A nanobody against a YfhH family protein, variant by variant

The starting design is a 119-residue nanobody (VHH) that lies against a YfhH family protein with one framework face and its CDR3 loop. All structures and binding effects here are computed estimates, and none has been tested by experiment.

Target sequence: MDKRYSQMTPHELQTEIAGLTEKARKAEQMGIVNELAVLERKITMAKAYMQNPEDFLPGAEYQIEGTDDTFRIDYMNGVFAWGHRSSSPDQEEALPISVLKEKS

Starting nanobody: EVQLVESGGGLVQPGGSLRLSCAASGFIIEESPMSWVRQAPGKGLEWIGRIKRKGRTAYNPSLKSLVTISRDNSKNTLYLQMNSLRAEDTATYYCARLSEEGDFTLDIWGQGTTVTVSS

A model of the two together, with the target as the first chain:
């Protein structure tokens, strides 16, 4: 699915995100937690393809959205940042750049 | 209403140069970081570069020698100068506004202008 997003135009991605967001709002209102989680993951991936991976620097630390964790990037692979989060510093993982924010 | 409109695309021969324009309305262009992005047919988005509020630029390293981003604040317009064009530079070129909230989001996009490099 992420390869499909990787070939969309900016306007196709904007339309996809808007549609997914409306579906997620309805799923949340209806209490359909599994559907909401799937929709949120799709929104996260689509948003990553609308960001510039060059804004994310190896060696730098970022806030993981919605958590108390920070993430130190070791290297970039497309829209994924590979590195380690602060709560599990020995476990390498990949995160889509759309969940990484500047530390406040 | 906030809007970005690209222009200046068209057919150009290999080795040629082209300057693209991005007219902004609904905000003052020098008050937001701005980016140029392109998309070749069948491929994903490729980031060209950005210009920050104070005028500092940063470029995709693979394109740095070929492109220059500038702006004319009196015309509220962003520019992309492209030189030594090749067939692989055929793409739709977009300008976009970078969000100020530290989330690295390009929140406003133009419709794009198409550049075709062909003999």
């Amino acid at each position: 699915m992420d390869k499909r997003y990787s070939q969309m135009t900016p306007h196709e991605l904007q339309t996809e995100i808007a549609g997914l967001t409306e579906k997620a709002r309805k799923a949340e209102q209806m209490g359909i937690v599994n559907e909401l989680a799937v929709l949120e993951r799709k929104i996260t991936m689509a948003k990553a393809y609308m960001q510039n991976p060059e804004d994310f620097l190896p060696g730098a630390e970022y806030q993981i959205e919605g958590t108390d964790d920070t993430f130190r990037i070791d290297y970039m692979n497309g829209v994924f940042a590979w590195g380690h989060r602060s709560s599990s510093p020995d476990q390498e993982e990949a995160l889509p750049i759309s969940v990484l924010k500047e530390k406040s | 209403e906030v809007q970005l409109v690209e222009s200046g695309g068209g057919l150009v021969q290999p080795g040629g140069s082209l300057r693209l324009s991005c007219a902004a309305s609904g905000f003052i262009i020098e008050e937001s970081p701005m980016s140029w992005v392109r998309q070749a047919p069948g491929k994903g988005l490729e980031w060209i570069g950005r210009i920050k509020r104070k005028g500092r630029t940063a470029y995709n390293p693979s394109l740095k020698s070929l492109v220059t981003i500038s702006r004319d604040n009196s015309k509220n317009t962003l520019y992309l100068q492209m030189n030594s064009l090749r067939a692989e530079d055929t793409a739709t070129y977009y300008c976009a506004r970078l969000s100020e909230e530290g989330d690295f989001t390009l929140d406003i996009w133009g419709q794009g202008t198409t550049v075709t490099v062909s003999s």

Numbering runs sequentially along each chain and follows no antibody scheme. In the binder's framework, L45, Y94 and W109 gather around target P10, and W109 also meets target M50. Binder W47 covers target M50 through P53 and hydrogen bonds to the Q51 backbone. Further hydrogen bonds join binder Q39 to the backbone of target M8, and the backbone of binder G110 to target H11. From CDR2, R50 forms a salt bridge with target D55, while G102 and F104 in CDR3 settle beside target E102.

1. Does G102D + T105L leave binding intact? Binder G102 makes a backbone-to-backbone hydrogen bond with target E102, and binder T105 only grazes target Q51. Result: No, predicted binding is severely impaired. The variant has no reliable pose. An aspartate might repel the target's glutamate, but the two substitutions cannot be judged separately here.

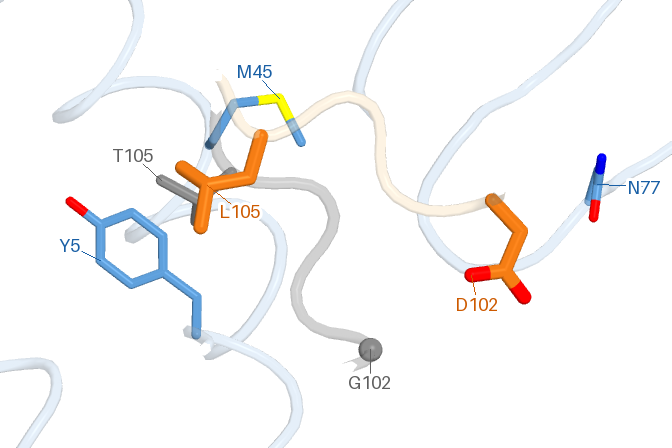
G102D + T105L with target Y5, M45 and N77, showing old side chains in gray, new ones in orange and target residues in blue. In every panel, a dashed line is a polar contact in that particular model; the description keeps to bonds found in a majority of the models.

2. True or false: R50K + G102E would cost the binder some binding. Binder R50 pairs with target D55, and binder G102 bonds to the target's E102 backbone. Result: True, the predicted loss is large. No dependable pose emerges. Lysine keeps the charge but lacks arginine's broad hydrogen-bonding group, while glutamate adds bulk and charge, so either could contribute.

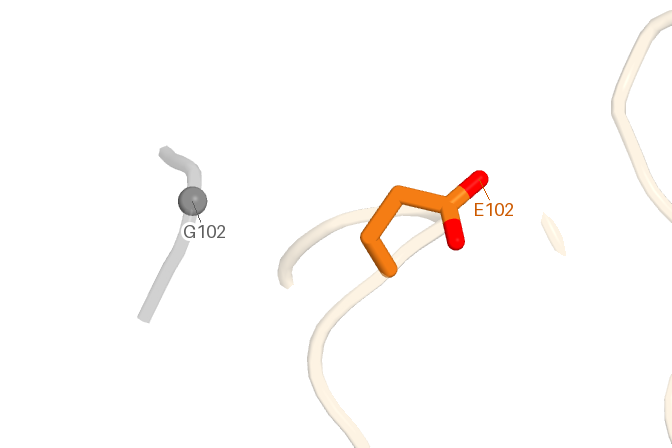
Close-up of G102E, with the parent overlaid on the variant's pose.

3. Is G102K an upgrade or a downgrade? It puts a positive side chain on the residue that pairs backbones with target E102. Result: A steep predicted downgrade. The binder's placement becomes uncertain. Since variants with either charge fare badly, repulsion alone seems an unlikely explanation.

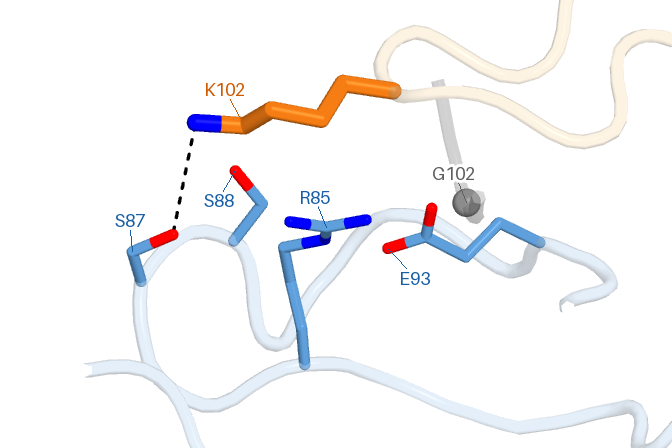
G102K with target R85, S87, S88 and E93.

4. Does G102A preserve binding? It adds just a methyl group beside the backbone bond to target E102. Result: No, modeled binding falls sharply. Again the pose is unresolved. The loop probably needs a backbone shape or a close approach that only glycine allows, which would also account for the charged variants.

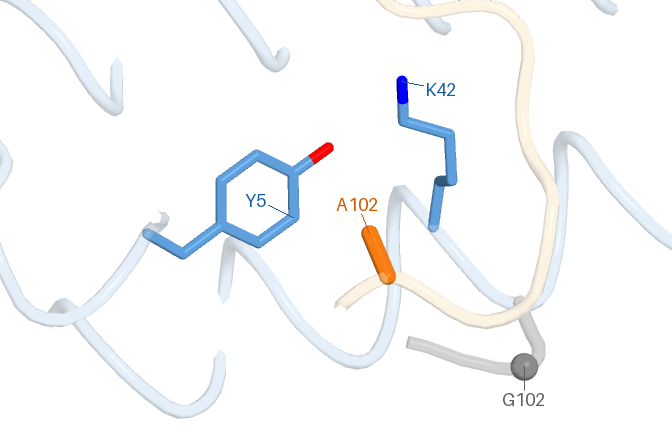
G102A with target Y5 and K42.

5. True or false: F104Y would weaken binding. Binder F104 rests against target D55, F56, Y62, K101 and E102, and its backbone hydrogen bonds to target Q51. Result: False, predicted binding improves, and this variant becomes the parent. Y104 keeps the backbone bond and the packing on target D55, F56 and E102, though Y62 and K101 drop out. A hydroxyl may suit these partly polar surroundings, but no new contact explains the gain.

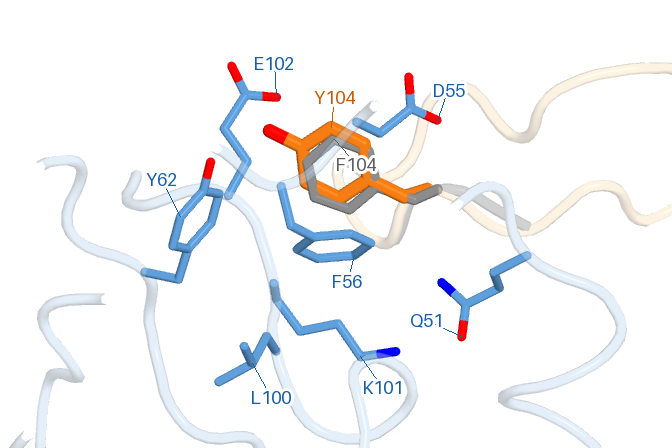
F104Y with target Q51, D55, F56, Y62, L100, K101 and E102.

6. Is Y104T a step up or down? It replaces the ring lying on target D55, F56 and E102 with a short, branched alcohol. Result: A long step down in predicted binding. The complex has no trustworthy pose, suggesting that a hydroxyl is of little use without the ring's packing surface.

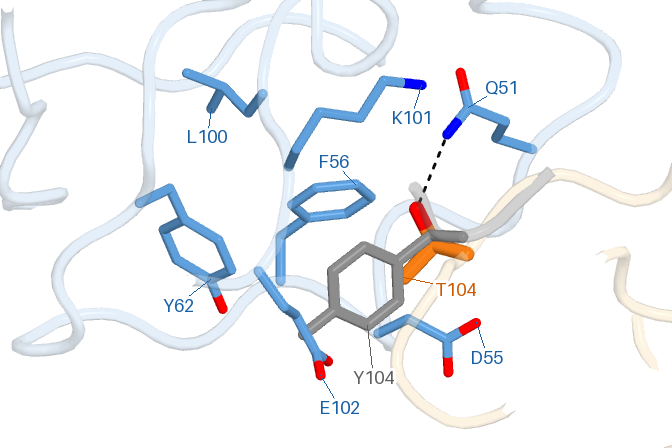
Y104T with target Q51, D55, F56, Y62, L100, K101 and E102.

7. Does binding survive D103Y? In the parent, binder D103 leans on target K101 and hydrogen bonds through its backbone to target Q51. Result: No, it is predicted to suffer badly. No clear pose is found. A small acid plausibly suits the neighboring target lysine better than a bulky neutral ring does, although the parent shows no salt bridge there.

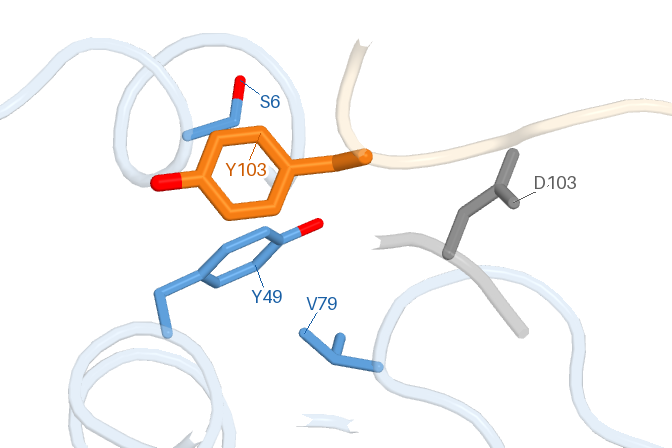
D103Y with target S6, Y49 and V79.

8. True or false: D103P + Y104F would sacrifice binding. Both parent residues make backbone bonds to target Q51, with D103 against target K101 and Y104 against target D55, F56 and E102. Result: True, much of the computed binding is lost. The pose is too uncertain to read. Phenylalanine supported a defined interface in the starting design, which makes proline the likelier cause, though this pair does not isolate it.

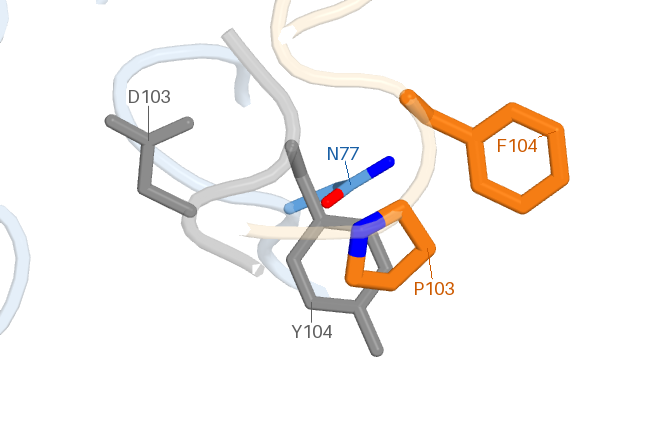
D103P + Y104F with target N77.

9. Is D103P + Y104G an upgrade or a downgrade? It removes both the acid beside target K101 and the ring on target D55, F56 and E102. Result: A major predicted downgrade. Binder P103 keeps a backbone bond to target Q51 and meets target F56, Y62, K101 and E102. The binder's G104 backbone bonds to target N52 and D55, and its T105 to target Q51. These contacts apparently cannot make up for the missing ring and for the bond from binder G102 to target E102, which also disappears.

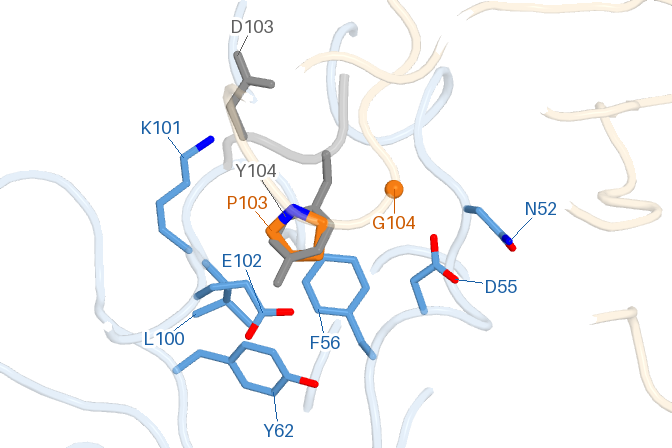
D103P + Y104G with target N52, D55, F56, Y62, L100, K101 and E102.

10. Does D103P alone leave binding intact? The aspartate against target K101 goes, while binder Y104 stays. Result: No, modeled binding is far poorer. Proline only brushes target D55 and E102, and binder G102 loses its backbone bond. Proline's constrained backbone may pull its neighbor out of register, on top of removing the acid.

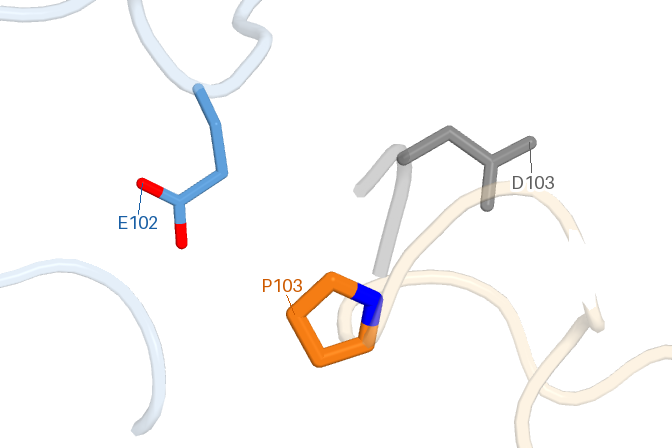
D103P with target E102.

11. True or false: G102E + Y104N would cost binding. It replaces the glycine bonded to target E102 and the ring covering target D55, F56 and E102. Result: True, and the expected cost is heavy. The new glutamate finds no stable partner, while binder N104 keeps the bond to target Q51 and packs on target D55 and F56. Binder D103 trades its bond to target Q51 for one to the target's E102 backbone, suggesting a less favorable arrangement of the loop.

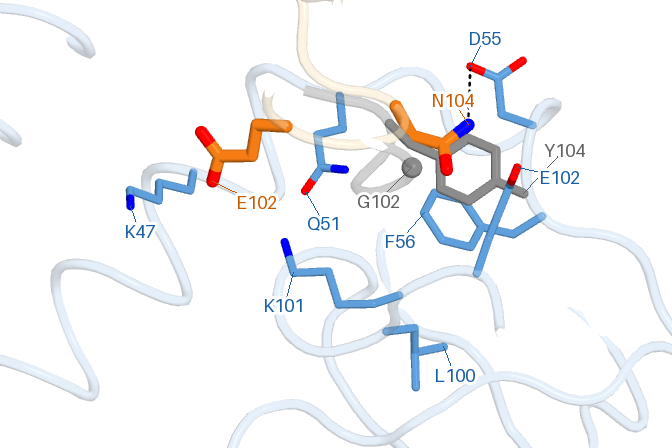
G102E + Y104N with target K47, Q51, D55, F56, L100, K101 and E102.

12. Is D103G a step forward or back? It strips away the side chain that sits by target K101. Result: A large step back in predicted binding. No convincing pose remains. With bulky, rigid and flexible replacements all faring badly, aspartate itself seems to matter, perhaps through its charge or by shaping the loop.

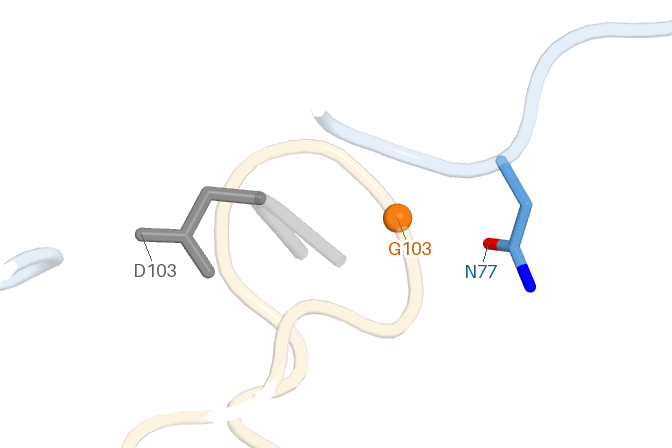
D103G with target N77.

13. Does Y104S maintain binding? Serine offers a hydroxyl but no ring to lay on target D55, F56 and E102. Result: No, computed binding drops steeply. S104 merely skims target Q51 and D55, and binder G102 lets go of target E102. The ring probably helps hold the neighboring backbone in place.

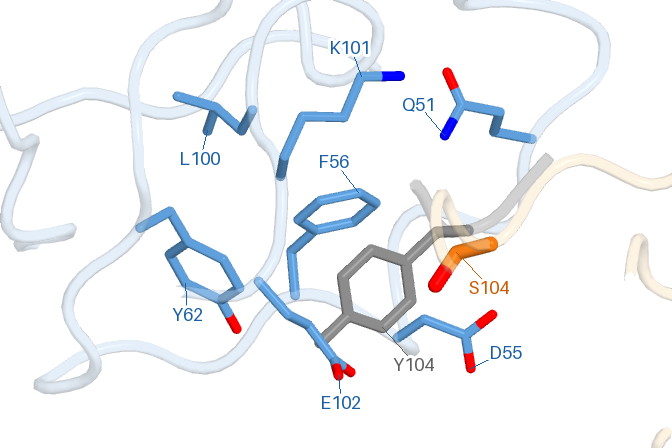
Y104S with target Q51, D55, F56, Y62, L100, K101 and E102.

14. True or false: E30S + L106F would reduce binding. Binder E30, in CDR1, has no lasting target contact, and binder L106, in CDR3, lightly touches target M50. Result: False, the variant gains predicted binding, and both substitutions join the parent. S30 still has no steady partner, while F106 grazes target M50, Q51, N52 and D55. Binder W47 regains its bond to the target's Q51 backbone, and binder Y104 now meets target K101. The larger side chain at 106 may help seat its neighbors, but neither substitution can take sole credit.

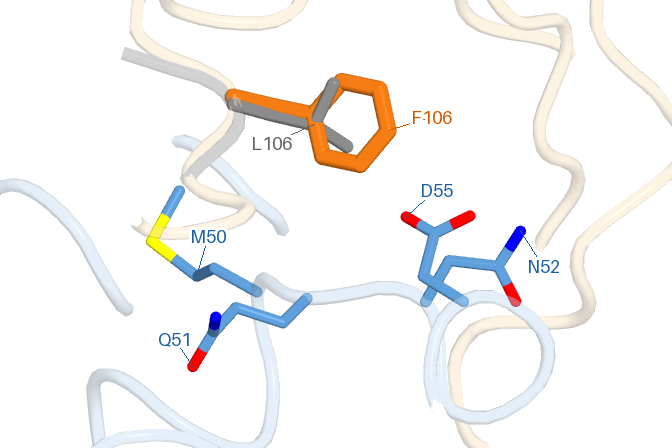
L106F with target M50, Q51, N52 and D55.

15. On this new parent, is D103Y an upgrade or a downgrade? Binder D103 still lies against target K101 and bonds to target Q51. Result: A severe predicted downgrade again. Y103 scarcely reaches target D55. Binder F106 presses closer to target Q51, but binder W47 and G102 lose their hydrogen bonds and binder Y104 leaves target K101. Replacing the aspartate appears to unsettle contacts well beyond its own.

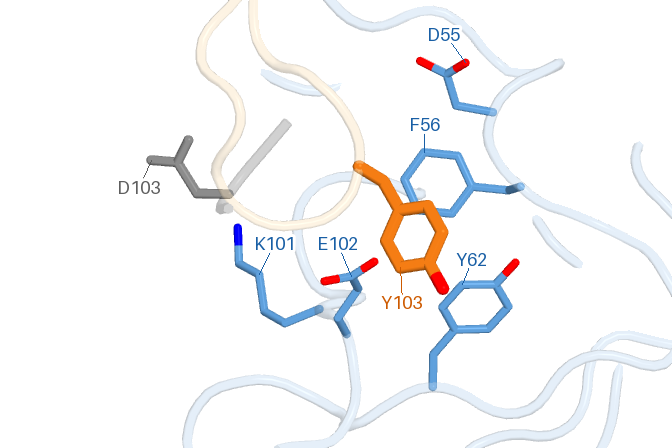
D103Y with target D55, F56, Y62, K101 and E102.

16. Does binding hold up under Y104L? In this parent, the tyrosine spans target D55, F56, Y62, K101 and E102, with its backbone bonded to target Q51. Result: No, it is predicted to weaken greatly. The binder shifts, L104 makes no consistent contact, and binder W47 and G102 lose their hydrogen bonds. Hydrophobicity alone seems insufficient where a broad, flat ring fits.

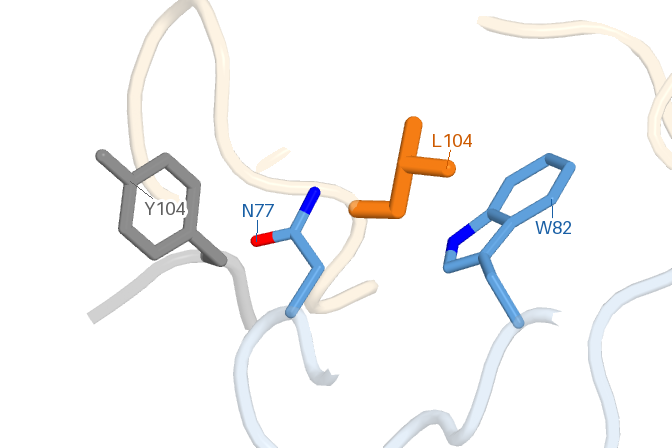
Y104L with target N77 and W82.

17. True or false: F106Y would give up some binding. Binder F106 makes only glancing contact with target M50, Q51, N52 and D55. Result: False, modeled binding improves, and Y106 is carried into the parent. The tyrosine hydrogen bonds to target D55. Its hydroxyl is the only addition, so the gain likely comes from giving a loosely placed ring a specific polar partner.

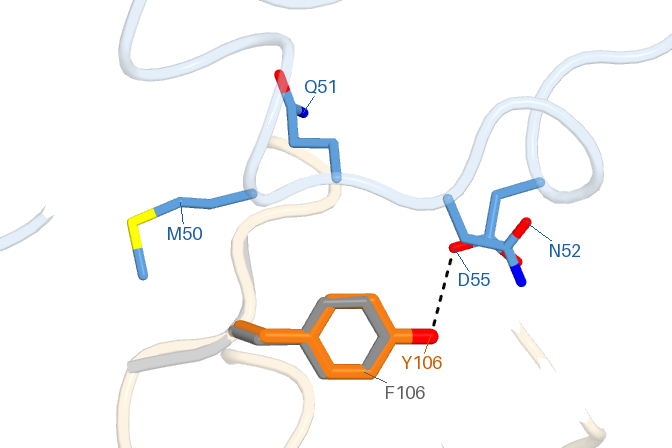
F106Y with target M50, Q51, N52 and D55.

18. Is Y59K + Y106W an upgrade or a downgrade? Binder Y59, in CDR2, just brushes target E54, while binder Y106 bonds to target D55. Result: Neither, it is a sideways move in predicted binding, and the parent stays. K59 has no persistent contact, despite the target acid near that position. W106 keeps a hydrogen bond to target D55, presumably through its ring NH. Another aromatic donor may therefore serve, although the two substitutions could be offsetting each other.

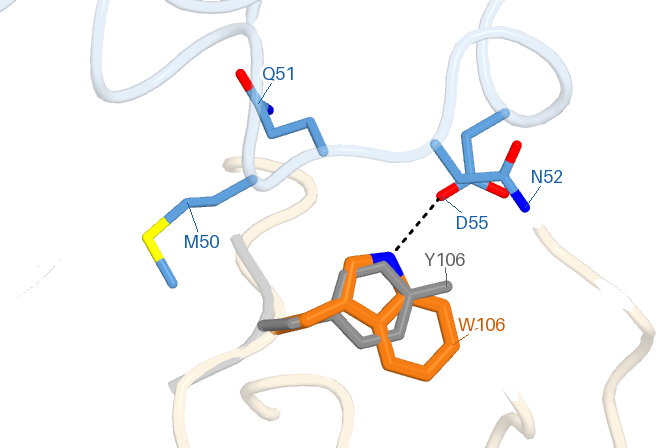
Y106W with target M50, Q51, N52 and D55.

19. Does R50Q leave binding intact? It swaps the arginine salt-bridged to target D55 for a shorter, neutral amide. Result: No, predicted binding is much worse. Q50 makes no stable target contact, and the binder changes position. The salt bridge probably helps fix the orientation of the whole nanobody.

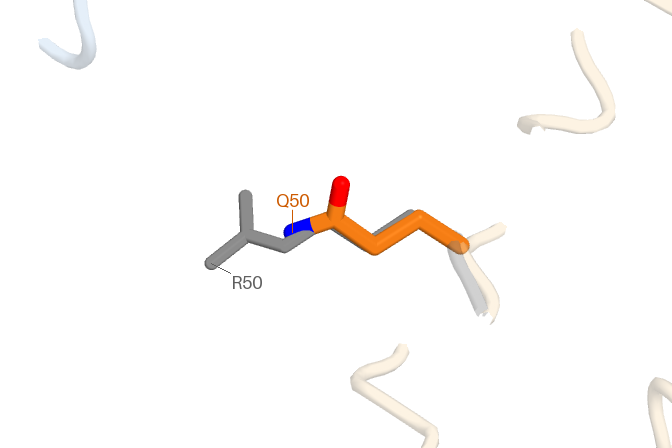
Close-up of R50Q, with the parent overlaid on the variant's pose.

The best design overall is variant 17, which differs from the start by E30S + F104Y + L106Y. Its predicted binding is far better than the starting design's, and its interface is modeled with confidence.

Final nanobody: EVQLVESGGGLVQPGGSLRLSCAASGFIISESPMSWVRQAPGKGLEWIGRIKRKGRTAYNPSLKSLVTISRDNSKNTLYLQMNSLRAEDTATYYCARLSEEGDYTYDIWGQGTTVTVSS

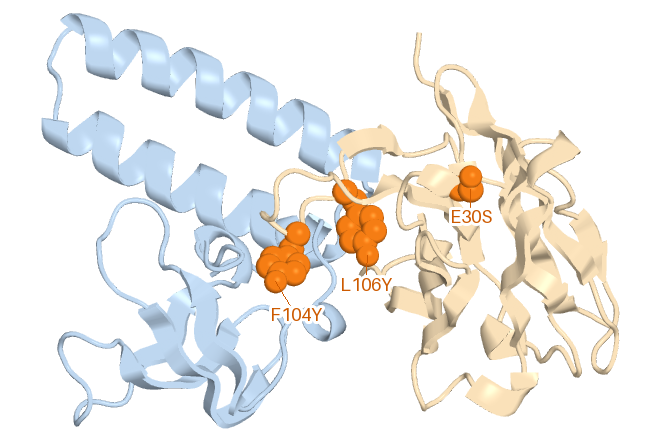
The whole final complex, with the target pale blue, the binder pale orange and the side chains that differ from the start as orange spheres.

Against this target, the predictions favor a CDR3 that fits closely between target Q51, D55 and F56 and the K101–E102 stretch. They prefer glycine at binder 102 for backbone pairing with target E102, aspartate at 103 beside target K101, and an aromatic ring at 104, with tyrosine ahead of phenylalanine. Target D55 is best served by arginine at binder 50 and an aromatic hydrogen-bond donor at 106, either tyrosine or possibly tryptophan. Binder L45, W47, Y94 and W109 supply hydrophobic packing around target P10 and M50, flanked by hydrogen bonds from binder Q39 and G110, though no variant tests these positions. The predictions argue against adding a side chain at binder 102, replacing the aspartate at 103, removing the ring at 104 or neutralizing position 50.